Designing an antibody against a HicA family toxin

The target is a HicA family toxin from a type II toxin-antitoxin system of Gammaproteobacteria.

Target sequence: MNSKQYKVLKKLFENPVSATLRWTDIKQLTLAVGGIIKQGGGSRIRIVLRDRALNIHTPHPRKELKPYQIRAVRRLFKEGGIIP

The binder is an antibody Fv with a heavy chain (HC) and a light chain (LC): VH: EVQLLESGGGLVQPGGSLRLSCAASGFILNNKIISWVRQAPGKGLEWVSSIDLLVDTTYYADSVKGRFTISRDNSKNTLYLQMNSLRAEDTAVYYCARLPSLQERGKLLEPVWGQGTTVTVSS VL: QAVLTQPASLSASPGASASLTCTLRSGINAGDVFIYWYQQKPGSPPQYLLRYMDDSDKQQGSGVPSRFSGSKDASANAGILLISGLQSEDEADYYCMIYHNDRYVFGGGTKLTVL

Computed backbone of the complex, before any changes:
């Protein structure tokens, strides 16, 4: 995990929930920590990380994740033991 | 072939110390979670400790926290479990395991278990 | 409150099927985690059988016969190991396991007897 990715991890765990987290940042962080991203039908994606799975939709039309998506990704990372 | 081999078990008196080793072959330890799991005679499996080599963090069961220390030697592809202040209830077979955590090349890695090393804490 | 609960024993006849359950504690959704299954015979280390999240994410252990399979019962918040076509060598202890909150957690184990 490089310094840019660590900054994304810190932002994922910020309170209040960040308004500037982009899906592409979360995707690259997820891949860097050994996660897998599976494309489903349409905008559906599945993240598998540390023996957990999360099904979400890619944000649209904006690139930024919505608060509920950030909270879901945060829980996935926390339960996998990947915290700042 | 991927293997884990434990050593260092033996007989020790209560209050004594012992260091277990886990030598890995056929894979590199980095970015893995490696764990110690023990089994007391006639009992079930109990997780003892893990080292998460992705985030460089160690974890311990409450029953051993403060007495046991997991560590690694990168040059030898080997993990250690230093066990201090041993008690009769620490008597068990101790397994080293690469328990599930990570995927490589889009595939889930299989768990790998060693053969175990026996620790007996008795006077 | 144990994190994973398994019945202590189960008996079944040769050729029949056995359904071994692993119930997760309230607060952990079985649908969100891989549930791992191990077989252990006396004097041997545990042997990995399989892991199951759902039909999209599962893995049979190398060399494990297809008569061993995993599933989940969402209404019971439980993982299930199904062993069909039971053979005498299937008599063993069976453990479930999950990775949760930085820790590995094992069930208490089920002793399967094949009569």
């Amino acid at each position: 995990m490089n310094s840019k990715q660590y900054k994304v991890l810190k932002k994922l765990f910020e309170n209040p929930v960040s308004a500037t987290l982009r899906w592409t940042d979360i995707k690259q962080l997820t891949l860097a920590v050994g996660g897998i991203i599976k494309q489903g039908g349409g905008s559906r994606i599945r993240i598998v990380l540390r023996d957990r799975a999360l099904n979400i939709h890619t944000p649209h039309p904006r690139k930024e994740l919505k608060p509920y998506q950030i909270r879901a990704v945060r829980r996935l990372f926390k339960e996998g033991g990947i915290i700042p | 072939e991927v293997q884990l081999l434990e050593s260092g078990g033996g007989l020790v008196q209560p209050g004594g110390s012992l260091r277990l080793s886990c030598a890995a072959s056929g894979f590199i330890l980095n970015n893995k979670i490696i764990s110690w799991v023990r089994q007391a005679p006639g009992k079930g499996l109990e997780w003892v400790s893990s080292i998460d080599l992705l985030v460089d963090t160690t974890y311990y069961a409450d029953s051993v926290k403060g007495r046991f220390t997991i560590s690694r030697d990168n040059s030898k592809n080997t993990l250690y479990l230093q066990m201090n202040s041993l008690r009769a209830e620490d008597t068990a077979v101790y397994y080293c395991a690469r328990l599930p955590s990570l995927q490589e090349r889009g595939k889930l890695l299989e768990p790998v278990w060693g053969q175990g090393t026996t620790v007996t804490v008795s006077s | 409150q144990a994190v994973l609960t398994q019945p202590a024993s189960l008996s079944a006849s040769p050729g029949a099927s056995a359904s071994l359950t692993c119930t997760l504690r309230s607060g952990i959704n079985a649908g969100d985690v891989f549930i791992y299954w191990y077989q252990q015979k006396p004097g041997s280390p545990p042997q990995y059988l399989l892991r199951y999240m759902d039909d999209s994410d599962k893995q049979q252990g190398s060399g494990v016969p297809s008569r061993f399979s995993g599933s989940k019962d969402a209404s019971a918040n439980a993982g299930i190991l199904l062993i069909s076509g039971l053979q005498s060598e299937d008599e063993a202890d069976y453990y479930c396991m999950i990775y949760h909150n930085d820790r590995y957690v094992f069930g208490g184990g089920t002793k399967l007897t094949v009569l």

The site centres on the target's R50 and D51 loop and the adjoining R52. Nearby strands present hydrophobic I36 and V48 and positively charged K38 and R46, while V33, G80 and G81 extend the surface.

Binder residues carry HC or LC, and unprefixed residues are the target's. Numbering is sequential along each chain, not by an antibody scheme. All structures and outcomes here are computed and would need testing in the laboratory.

1. The first candidate changes V to Y at LC position 33, in CDR-L1, where valine rests against R52. Predictions suggest this may make the binder less potent than the starting design. No reliable pose emerges, so contacts cannot explain the loss, and valine stays.

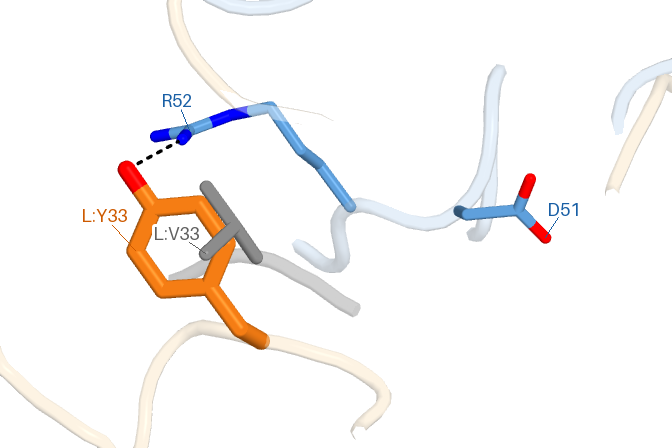
V to Y at LC position 33 beside D51 and R52, with the old side chain gray, the new one orange and target residues blue. Throughout, dashed lines are the polar contacts of just the one model drawn; the description keeps to bonds found in a majority of the models.

2. This candidate changes D to L at LC position 57, in CDR-L2, where aspartate forms salt bridges with K38 and R46. Predicted affinity, with the start as reference, increases greatly. Leucine lies against K38, the LC G31 backbone hydrogen-bonds to R46, LC D32 pairs backbones with A53, and LC M53 reaches V48, although LC Y99 leaves G80. Trading charge pairs for nonpolar contact may let the light chain settle better against the strands. The mutation is carried forward.

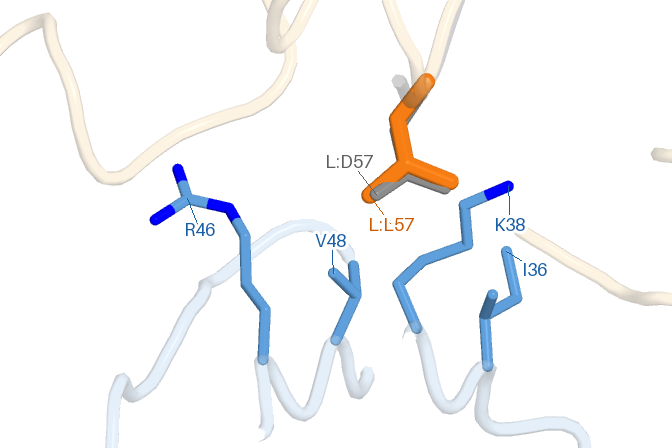
D to L at LC position 57 near I36, K38, R46 and V48, with the old binder overlaid on the new pose.

3. V to Y at LC position 33 returns on this background, where valine only grazes D51 and R52. If we introduce it, the prediction is steady binding. Tyrosine leans on R52 and LC L57 reaches V48, without clear benefit, so valine stays. A mutation's effect can evidently depend on the surrounding sequence.

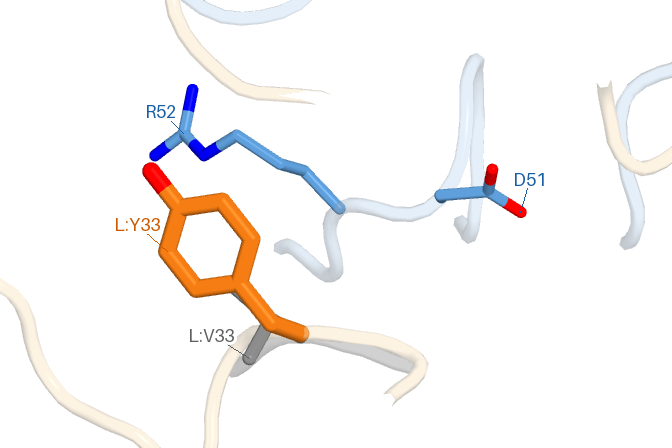
V to Y at LC position 33, with D51 and R52.

4. Two mutations come together: Q to I at HC position 103, in CDR-H3, and D to Y at LC position 32, in CDR-L1. The glutamine touches I36, and the aspartate shares a backbone hydrogen bond with A53. The predicted outcome is a loss of affinity. Both contacts survive and isoleucine adds a backbone bond with G34, but LC G31 loses R46 and LC F34 loses V48. A disturbed CDR-L1 may be responsible, though neither mutation can be blamed individually. Both are dropped.

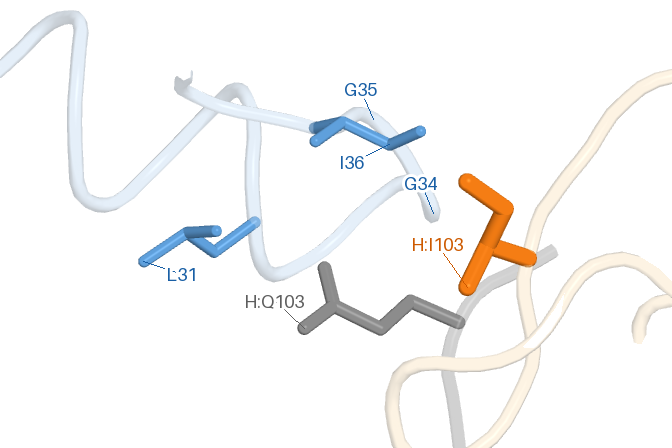
Q to I at HC position 103, with L31, G34, G35 and I36.

5. Next is V to W at HC position 55, in CDR-H2, where valine just brushes G81. Modelling suggests this may leave the binder far less potent than the best design so far. The complex has no dependable pose, perhaps because tryptophan is too bulky here. Valine is retained.

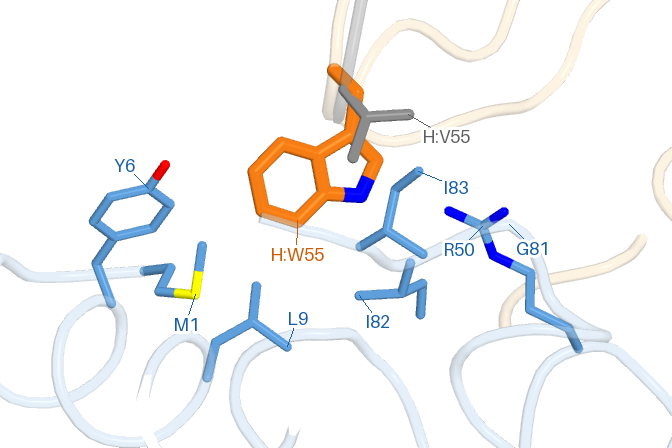
V to W at HC position 55, with neighbours including R50, G81, I82 and I83.

6. T to R at HC position 57 replaces a CDR-H2 threonine with no consistent target contact. Computed affinity is roughly maintained. Arginine touches I83 and hydrogen-bonds to the P84 backbone, and some packing is added elsewhere, but LC G31 loses R46 and LC M53 loses V48. Gains and losses may cancel, and threonine stays.

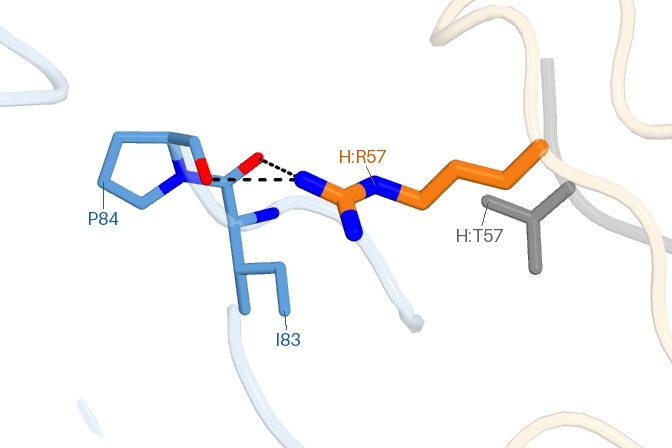
T to R at HC position 57, with I83 and P84.

7. Y to F at LC position 99 removes the hydroxyl from a CDR-L3 ring lying against R50 and D51. If we make this mutation, we expect about the same binding. Phenylalanine keeps both contacts and adds G80, while LC L57 shifts from K38 to V48. The hydroxyl appears dispensable, but the mutation is not adopted.

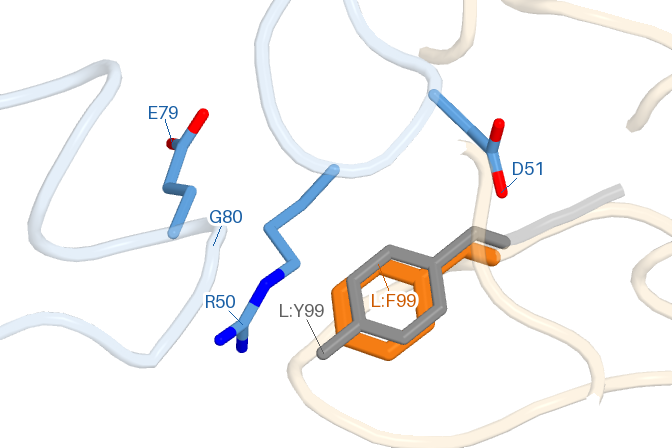
Y to F at LC position 99, with R50, D51, E79 and G80.

8. F to K at LC position 34 replaces a CDR-L1 residue that sits against V48 and D51 and shares a backbone hydrogen bond with D51. The predicted outcome is a large loss of affinity. No trustworthy pose results. Lysine probably cannot replace the ring's broad nonpolar surface, even with acidic D51 nearby, and phenylalanine stays.

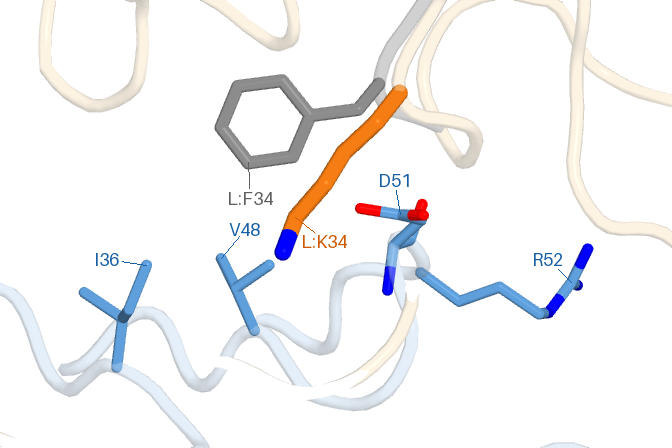
F to K at LC position 34, overlaid on the earlier pose with I36, V48, D51 and R52.

9. D to S at LC position 54 alters a CDR-L2 aspartate that forms a salt bridge with R46. By prediction, this may render the binder much less potent. Its placement becomes uncertain, plausibly because short, neutral serine cannot supply the charge pairing. Aspartate is kept.

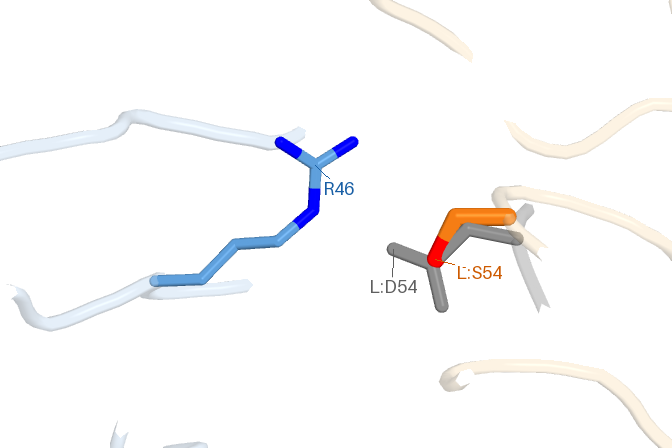
D to S at LC position 54, overlaid on the earlier pose with R46.

10. This candidate combines P to G at HC position 100, in CDR-H3, with V to Y at LC position 33. The proline has no lasting target contact, and the valine skims D51 and R52. Modelled affinity increases sharply over the best design so far. Tyrosine meets R52 and glycine hardly reaches D51, but the HC S101 backbone now hydrogen-bonds to D51 and HC L102 touches G34. Removing proline's rigid ring may free the loop to position these neighbours. Tyrosine alone is neutral in candidate 3, which points to glycine, either by itself or in cooperation with tyrosine. Both are carried forward.

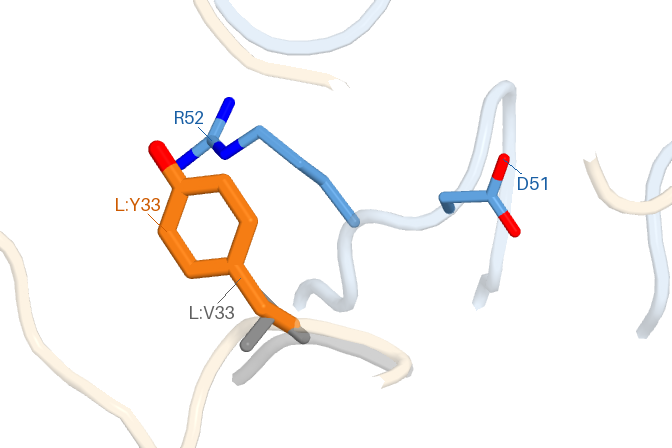
V to Y at LC position 33, alongside D51 and R52.

11. F to D at LC position 34 again replaces the ring that contacts V48 and D51. If we introduce it, we expect far looser binding. No convincing pose is found. Opposite charges fare similarly here, suggesting that lost hydrophobic packing is the shared problem, with repulsion from D51 a possible extra cost for aspartate. Phenylalanine remains.

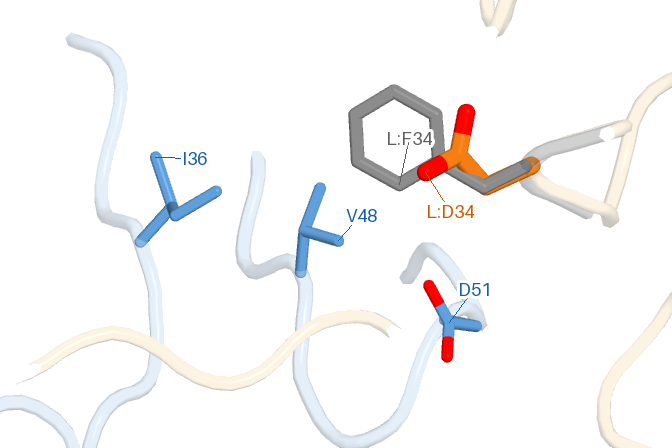
F to D at LC position 34, overlaid on the earlier pose with I36, V48 and D51.

12. D to T at LC position 102 changes a CDR-L3 aspartate that hydrogen-bonds to the G81 backbone. The predicted outcome is a gain of affinity. Threonine instead makes a backbone-to-backbone hydrogen bond with E79. Removing a negative charge may ease the loop's approach to that glutamate, and the mutation is carried forward.

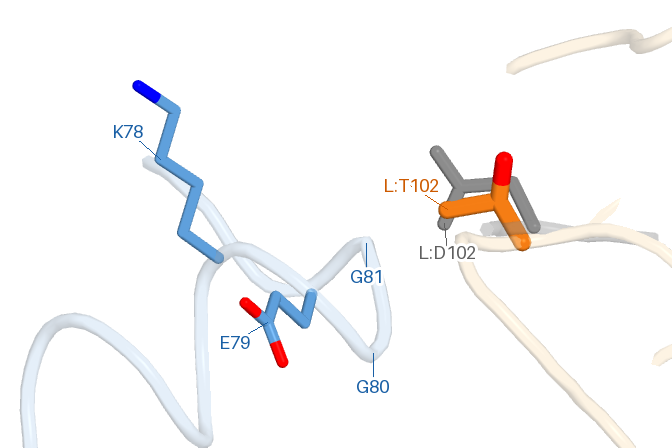
D to T at LC position 102, with K78, E79, G80 and G81.

13. M to L at LC position 53 replaces a CDR-L2 methionine nestled against V48, R52 and A53. Computation suggests this may leave the binder about equally potent. Leucine loses R52 but keeps V48 and A53, so covering those nonpolar residues may be enough. Methionine stays.

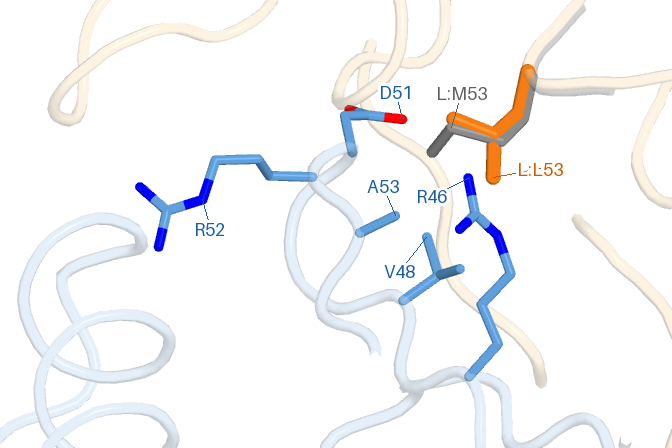
M to L at LC position 53, with R46, V48, D51, R52 and A53.

14. M to E at LC position 53 comes with T to Y at LC position 102. The methionine contacts V48, R52 and A53, and the threonine pairs backbones with E79. Predicted affinity decreases relative to the best design so far. Yet glutamate keeps V48 and forms salt bridges with K38 and R46, while tyrosine bonds to the K78 backbone and touches E79 and G81. LC D54 and LC S56 also engage K38. Partly burying a charge, or losing the E79 backbone bond, might outweigh these additions, but the two mutations' effects cannot be separated. Neither is kept.

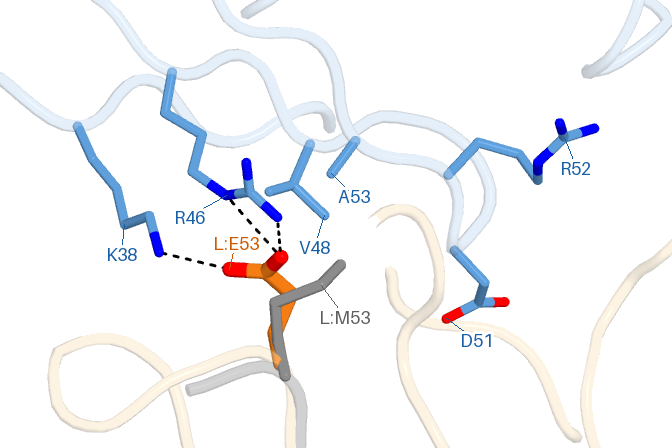
M to E at LC position 53, with K38, R46, V48, D51, R52 and A53.

15. L to Y at HC position 54 enlarges a CDR-H2 leucine that touches the target's V33 and I82. If we introduce it, the prediction is looser binding. Tyrosine contacts A32, V33 and G34 but gives up I82. Despite some new contacts elsewhere, HC L102 and HC Q103 lose G34, and LC M53 loses V48. The ring may crowd CDR-H3 away from G34, and leucine stays.

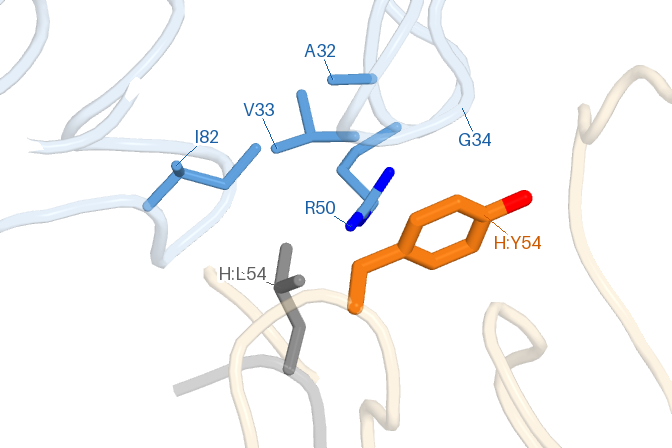
L to Y at HC position 54, with the target's A32, V33, G34, R50 and I82.

Candidate 12 is the best overall, with predicted binding far better than the start and a confidently modelled interface. It carries P to G at HC position 100, V to Y at LC position 33, D to L at LC position 57 and D to T at LC position 102.

Final sequence: VH: EVQLLESGGGLVQPGGSLRLSCAASGFILNNKIISWVRQAPGKGLEWVSSIDLLVDTTYYADSVKGRFTISRDNSKNTLYLQMNSLRAEDTAVYYCARLGSLQERGKLLEPVWGQGTTVTVSS VL: QAVLTQPASLSASPGASASLTCTLRSGINAGDYFIYWYQQKPGSPPQYLLRYMDDSLKQQGSGVPSRFSGSKDASANAGILLISGLQSEDEADYYCMIYHNTRYVFGGGTKLTVL

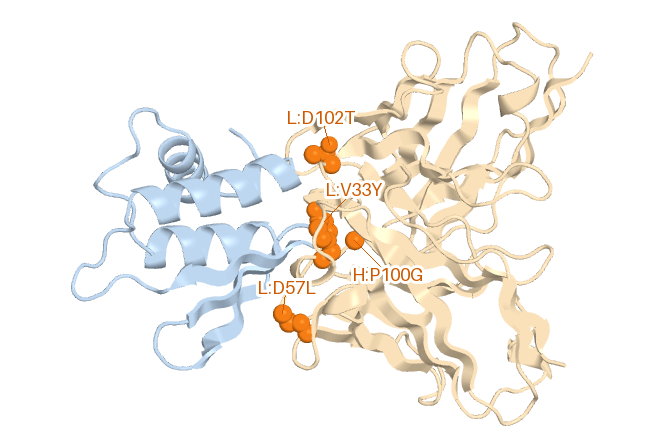
The whole final complex, with the target pale blue, the binder pale orange and side chains that differ from the start as orange spheres.

Against this target, the predictions favor a binder that surrounds R50, D51 and R52. HC D52 supplies a negative charge for R50, LC Y36 and HC S101 hydrogen-bond to D51, and either tyrosine or phenylalanine serves at LC position 99. Along the strands, they favor phenylalanine at LC position 34, methionine or leucine at LC position 53, aspartate at LC position 54 and leucine at LC position 57. They also favor glycine at HC position 100, seen only alongside LC Y33, and small, neutral threonine at LC position 102.

They disfavor charge at LC position 34, losing the LC D54 salt bridge, and large aromatics at HC positions 54 and 55. Added contacts or salt bridges do not by themselves ensure better predicted binding, so each mutation needs judging by what happens to its neighbours too.